# A nanobody against a Desulfosporinus spore coat protein

A leucine near the end of a target helix sits at the heart of this site, where the nanobody's CDR1 and CDR3 binding loops both meet it. It belongs to a hydrophobic patch bordered by charged side chains and flanked by loops from both ends of the chain.

The target is a spore coat protein from Desulfosporosinus, or possibly one domain of it: MAKQNELTTHEMLELHEILCNETLGIKKIESMISIVKDQELASYIKNNVTARREKLKGFQDLVFDKTLQ

The starting binder is a nanobody of 117 residues: QVQLVESGGGLVQAGGSLRLSCAASGISSKILAMAWYRQDPGKQRALVARINFRGIIKYDDSVKGRFTISRDNAKNTVHLQMNSLKPEDTAVYYCNAILSKYLGEYWGQGTQVTVSS

In silico complex, binder last:
């Protein structure tokens, strides 16, 4: 029985895929930063990556906190 | 389309109370969390209170014991009961929701809360 206070298996798998895709996207952009010659652009991209990582961590905590164990 | 509509803001004397409400419409997936944030001029929005789908509640330390967040699941509505208001509570308050599909994050337009001394 799927309750409002729980994730169904389908919801869990969907969220897992979303979080994995974001993780891969962040890693891809990070690997490209070293070839950006414009220092101002490189700093902008780094700050964007940092913000995305913090948001990703918040979503992971929301979805996979210890109440899911 | 997802919309969050805040209400209940206004002007109140210090020590008074306000009740903010946020109604979510156009919901197409599970709401993982609803929250209230505040924004001071020139600053990032700061979390005031959040309630997630499991019923777990978090408050900023400055509002603990004075503010209460609650959720009405039947209406996809969240409330913030603000008691013992102080002038430093003056800010624009924003409703925030996170939905399971695409981890979509949505914001309301904000409601002004002004606490006079």

Residues are numbered sequentially along each chain, without an antibody numbering scheme. Every structure and outcome here is a computed prediction, untested by experiment. All substitutions are in the binder, and each mutant is compared with its parent, the best design so far.

Mutant 1. Changing Phe53 to Leu in CDR2, with Tyr102 to Trp and Leu103 to Pro in CDR3, gives a predicted loss. In the parent, Phe53 lies against target Asn5, Glu6 and Leu7, Tyr102 grazes target Ile18, and Leu103 meets target Leu15, Ile18 and Phe59. The mutant cannot be placed reliably on the target. Proline may distort CDR3, but its effect cannot be separated from the others.

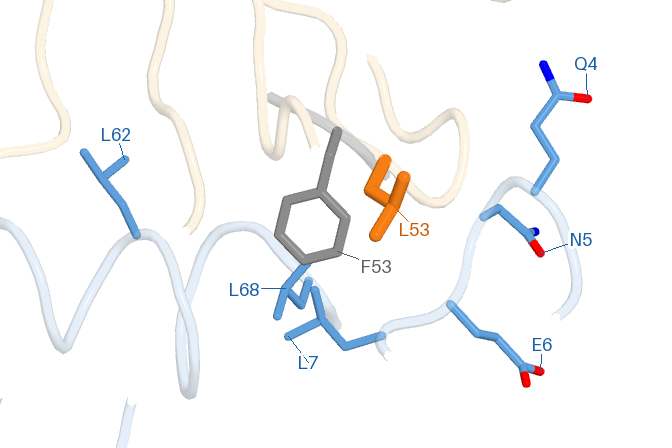
Phe53 to Leu near target Asn5, Glu6 and Leu7, with the old side chain gray, the new one orange and target residues blue. In every panel, a dashed line is a polar contact in that particular model; some don't hold up in repeat predictions, and the text doesn't count them.

Mutant 2. With Phe53 to Thr, Arg54 to Tyr and Ser100 to Trp, the design scores below the parent. Besides replacing the Phe53 ring, this removes the arginine that hydrogen-bonds to the backbone of target Val63 and puts a bulky ring where serine met target Leu15. No dependable binding geometry emerges to show which change matters.

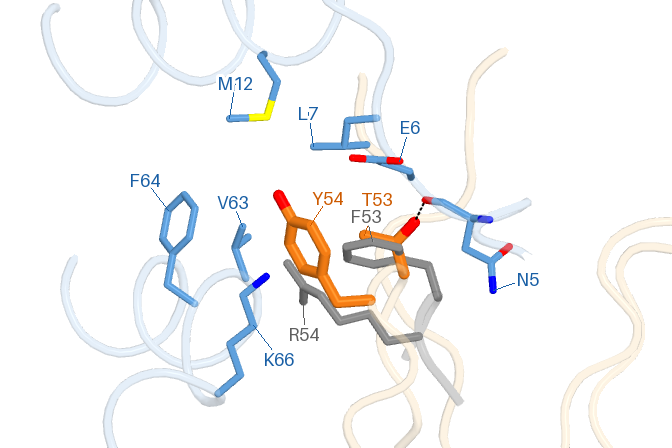
Arg54 to Tyr and Phe53 to Thr, with target Asn5, Leu7 and Val63.

Mutant 3. Phe53 to Ile, Ile56 to Leu and Tyr102 to Phe leave the ranking about unchanged. Ile53 keeps only target Asn5, and Leu56 merely brushes target Thr67, where isoleucine rested. Meanwhile Phe102 settles against target Ile18 and binder Leu32 reaches target Leu7, so gains and losses may cancel. The starting design remains the parent.

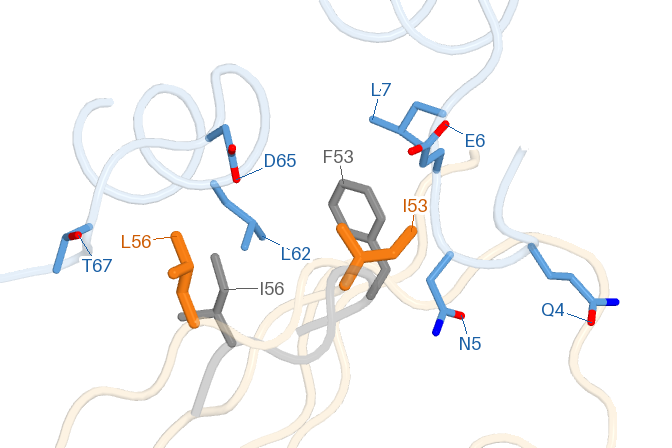
Phe53 to Ile and Ile56 to Leu, with target Asn5, Asp65 and Thr67.

Mutant 4. Lys30 to Arg and Ala33 to Ile in CDR1, together with Tyr102 to His, bring a large predicted gain. Alanine reached only target Leu62, whereas Ile33 also covers Gly58 and Phe59, plausibly filling space against the helix. Arg30 keeps the salt bridge to target Glu11 and the hydrogen bond to the Glu6 backbone, and His102 only skims target Glu14. The whole binder shifts, bringing framework Gln44 onto target Tyr44 and Asn48 and framework Leu47 onto target Glu54, while Leu32 leaves target Leu15 and Leu103 leaves target Phe59. No substitution is isolated here, and all three pass into the new parent.

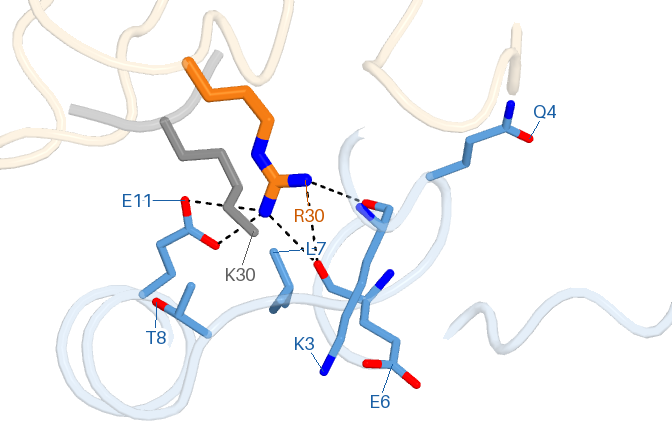
Lys30 to Arg, with target Lys3, Glu6 and Glu11.

Mutant 5. The combination of Arg30 to His, Arg50 to Glu and Leu103 to Val ranks far lower. The parent's Arg30 pairs with target Glu11, its Arg50 with target Glu54 and Asp61, and its Leu103 touches target Glu14, Leu15 and Ile18. A glutamate at 50 would face like charges, so repulsion is a reasonable guess, though there is no trustworthy model of this complex to confirm it.

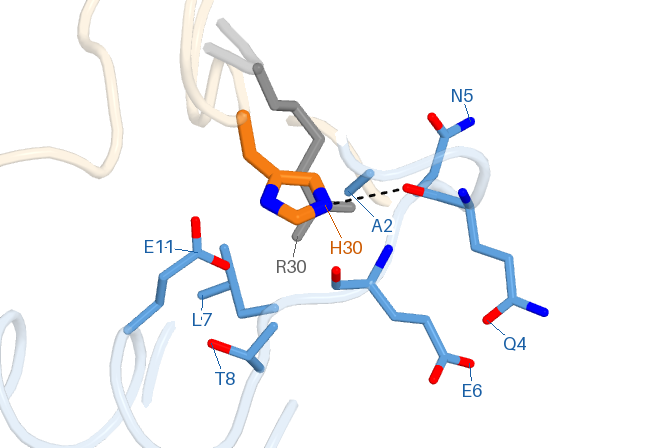
Arg30 to His, with target Gln4, Glu6 and Glu11.

Mutant 6. Leu103 to Phe, alone, scores above the parent. The ring retains leucine's contacts with target Glu14, Leu15 and Ile18 and extends to Glu11, Phe59 and Leu62. It thus spans both helical stretches of the site, and burying more of their hydrophobic surface probably explains the gain. Binder Leu32 also picks up target Leu7, while Ser100 loses its packing against target Glu11. Phe103 is carried forward.

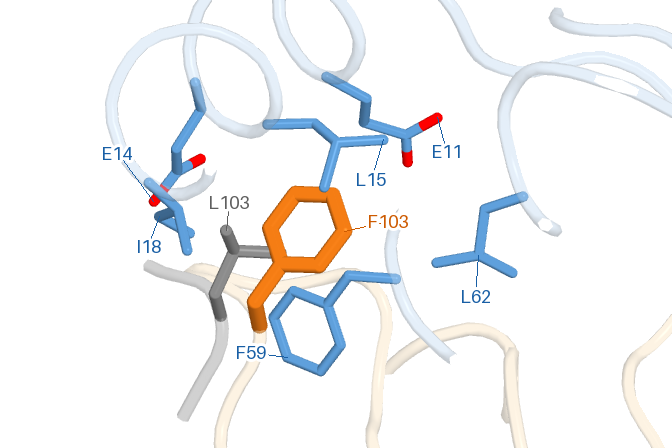
Leu103 to Phe, with target Leu15, Ile18, Phe59 and Leu62.

Mutant 7. After Leu32 to Val, Phe53 to Met and Ser100 to Gly, predicted affinity is lower. The shorter Val32 holds target Leu62 but loses Leu7, Met53 loses target Gln4, and Gly100 lacks serine's hydrogen bond to target Glu11. Thinner packing on the target's N-terminal loop may be responsible, although contacts also rearrange elsewhere.

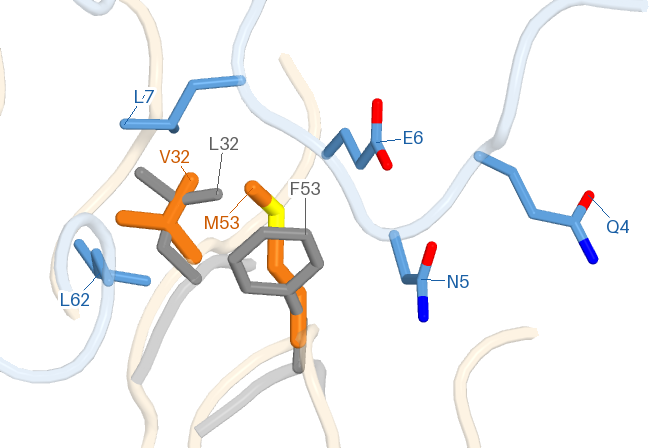
Phe53 to Met and Leu32 to Val, with target Gln4, Leu7 and Leu62.

Mutant 8. Phe53 to Arg ranks about level with the parent and is not kept. Phenylalanine lay along target Gln4 to Leu7 and against Leu62, while arginine hardly reaches Glu6. Binder Arg30 and Arg54 also lose hydrogen bonds to the target backbone, though Arg54 finds another at target Asp61. The contacts do not explain why so much can go at no apparent cost.

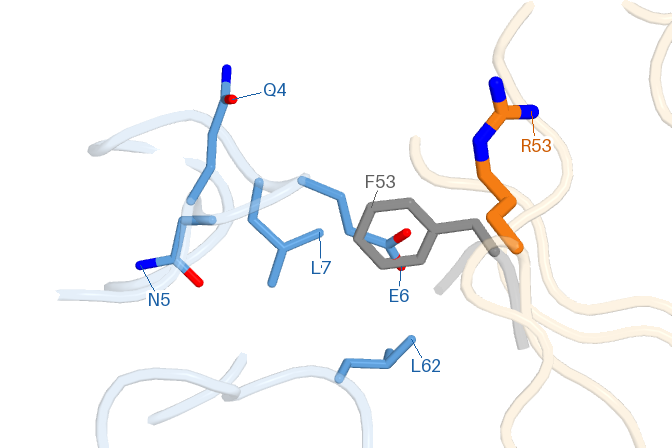
Phe53 to Arg, with target Gln4 to Leu7 and Leu62.

Mutant 9. Ser100 to Asn produces a predicted loss. Both side chains hydrogen-bond to target Glu11, and asparagine also presses against it, so no missing contact accounts for the result. The larger amide may simply fit this spot less comfortably.

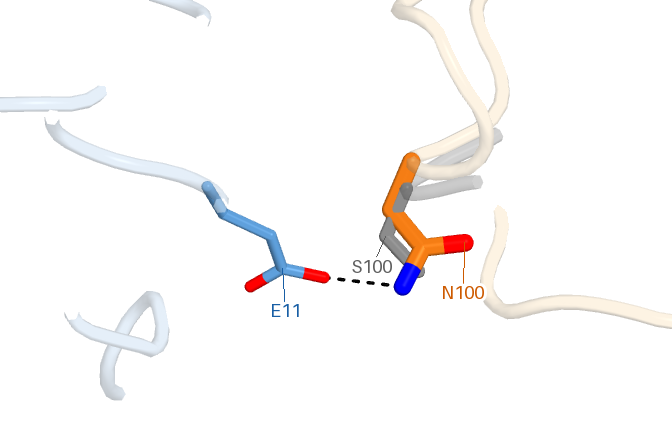
Ser100 to Asn, beside target Glu11.

Mutant 10. With Ile56 to Tyr and Lys58 to Thr in CDR2, plus Gly104 to Ser in CDR3, the design ranks higher and becomes the parent. Tyr56 keeps isoleucine's contact with target Asp61 and adds Lys66, and a ring with a polar tip should suit that charged edge. Position 58 stays marginal to the interface, and 104 has no lasting contact before or after. Ser100 regains packing on target Glu11, while Arg50 loses its salt bridge to target Asp61 and Phe103 leaves target Leu62. Tyr56 makes the most visible change, but the gain belongs to the set.

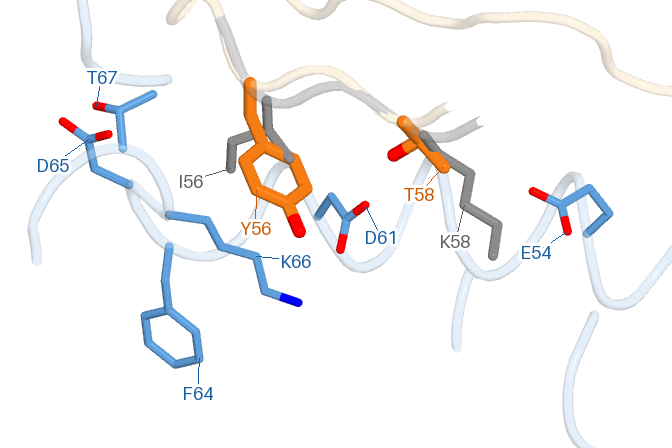
Ile56 to Tyr and Lys58 to Thr, with target Glu54, Asp61 and Lys66.

Mutant 11. Phe53 to Tyr scores below the parent. The ring still meets target Asn5, Leu7 and Leu62 but leaves Glu6, and neighboring Arg54 loses its hydrogen bond to the target Leu62 backbone. Since arginine was tolerated here, polarity alone is an unlikely cause. A hydroxyl on a rigid ring may be harder to accommodate than a flexible chain.

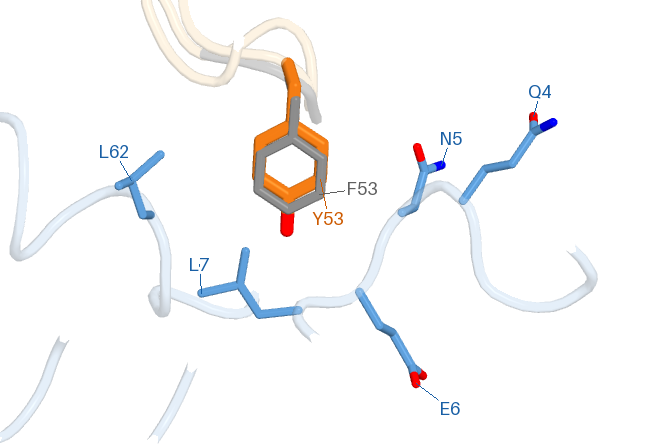
Phe53 to Tyr, with target Asn5, Glu6, Leu7 and Leu62.

Mutant 12. For Ser100 to Gly, predicted affinity is essentially unchanged, and the parent keeps serine. The hydrogen bond to target Glu11 disappears, but binder His102 forms new ones to target Glu14, perhaps compensating. This suggests that the loss in mutant 7 involved its other substitutions, although the parent has changed since then.

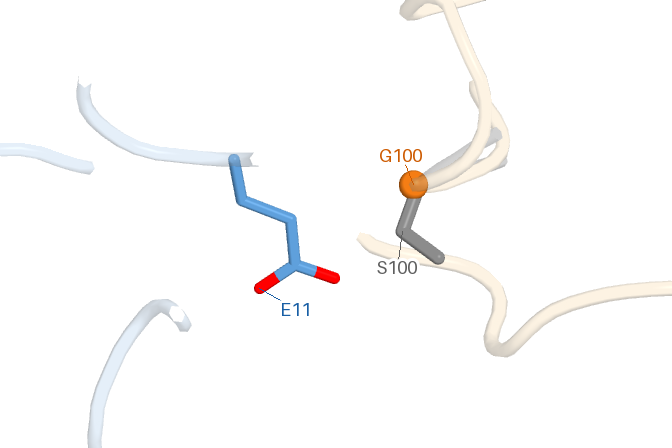
Ser100 to Gly, beside target Glu11.

Mutant 13. Ile33 to Thr ranks lower. Isoleucine sits against target Phe59 and Leu62, whereas the smaller, more polar threonine makes no persistent contact. New contacts elsewhere, including a hydrogen bond from binder Tyr37 to target Glu54, do not make up the difference. This single substitution supports the idea that position 33 needs hydrophobic bulk.

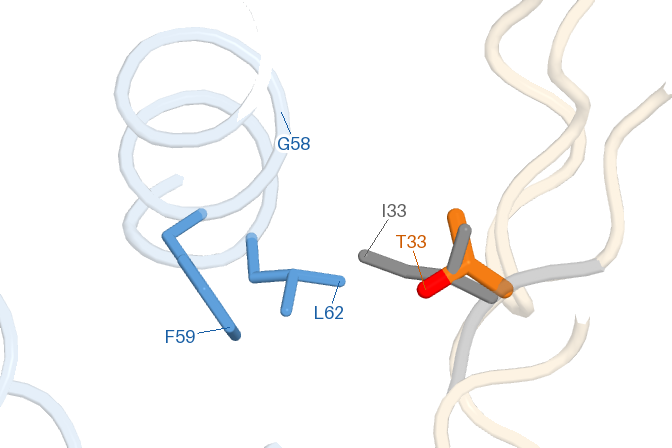
Ile33 to Thr, with target Gly58, Phe59 and Leu62.

Mutant 14. Ile33 to Ala, Tyr56 to Ile and Phe103 to Leu, all returns to starting residues, give a large predicted loss. Ala33 loses target Phe59, Ile56 trades target Asp61 and Lys66 for Thr67, and Leu103 gives up target Glu11 and Glu14 while adding Leu19. The binder shifts, and its Leu47 and Arg50 both leave target Glu54. Arg30 and His102 are still present, so they appear insufficient to hold the parent's orientation without the larger side chains.

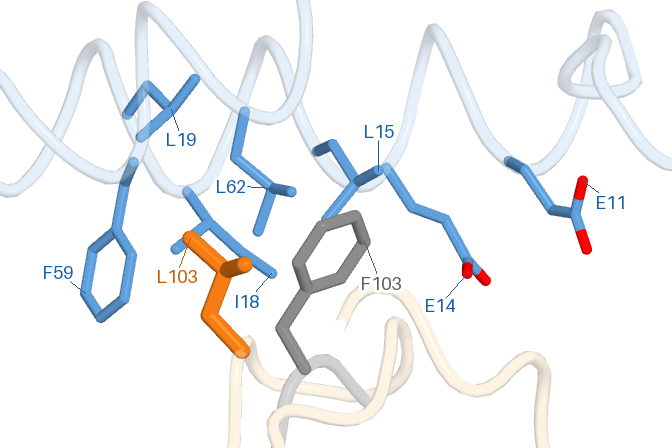
Phe103 to Leu, with target Leu15, Ile18, Leu19 and Phe59.

Mutant 15. A design carrying Ile33 to Leu, Arg54 to Thr and Tyr56 to Phe scores far below the parent. Leu33 only grazes target Gly58 and Leu62, hinting that shape matters as well as size. Thr54 still touches target Asn5 but loses arginine's hydrogen bonds to the backbone of Asn5, Leu62 and Phe64. Phe56 keeps target Asp61 and exchanges Lys66 for Phe64. Any of these changes could contribute.

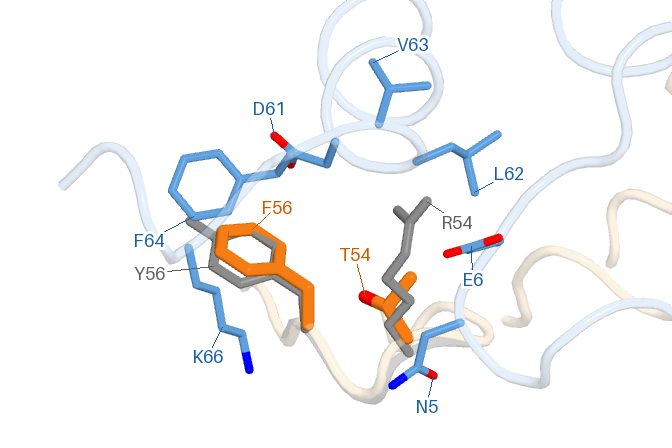
Arg54 to Thr and Tyr56 to Phe, with target Asn5, Asp61, Leu62, Phe64 and Lys66.

Mutant 16. With Arg30 to Asp, Arg50 to Tyr and Gly55 to Ile, predicted affinity is far lower. The arginines formed salt bridges to target Glu11 and Glu54, and Gly55 lay just within reach of target Thr67. The mutant's placement is too uncertain to interpret. Losing positive charge opposite these acids is a plausible cause, as in mutant 5, and replacing glycine could also strain CDR2.

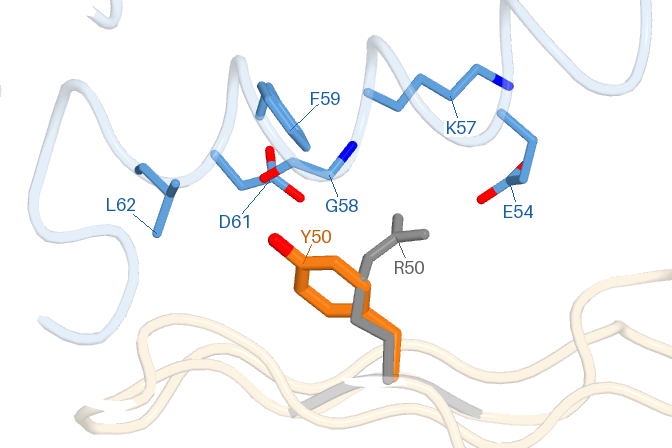
Arg50 to Tyr, with the mutant laid onto the parent's pose, near target Glu54, Gly58 and Asp61.

The best design overall is mutant 10, which ranks far higher than the start. It carries Lys30 to Arg, Ala33 to Ile, Ile56 to Tyr, Lys58 to Thr, Tyr102 to His, Leu103 to Phe and Gly104 to Ser, and its interface is predicted with confidence.

Its sequence is: QVQLVESGGGLVQAGGSLRLSCAASGISSRILIMAWYRQDPGKQRALVARINFRGYITYDDSVKGRFTISRDNAKNTVHLQMNSLKPEDTAVYYCNAILSKHFSEYWGQGTQVTVSS

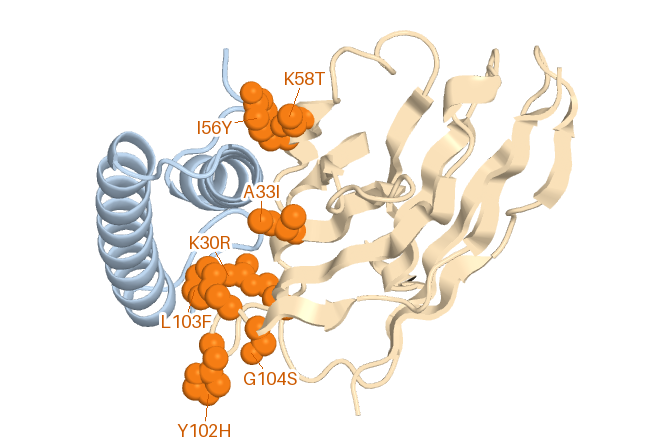
The whole final complex, with the target pale blue, the binder pale orange and side chains that differ from the start as orange spheres.

The predictions favor a binder that fills the hydrophobic patch formed by target Leu15, Ile18, Phe59 and Leu62. Isoleucine at binder position 33 and phenylalanine at 103 have the clearest support, each from a single substitution, and binder Leu32 and Ile98 add to the cover.

Around that patch, the favored design matches the target's charges: Arg30 pairs with target Glu11, Arg50 with target Glu54, and Glu105 with target Lys55. The long Arg54 reaches backbone near both ends of the target, and Tyr56 lies on its charged edge. Support for these is weaker, since they change only in combinations or, for Glu105, not at all.

Binder position 100 does best small, as serine or glycine, and position 53 accepts phenylalanine or arginine. The predictions disfavor asparagine at 100, tyrosine at 53, a smaller polar side chain at 33, and combinations that strip away the arginines facing the target's acidic residues.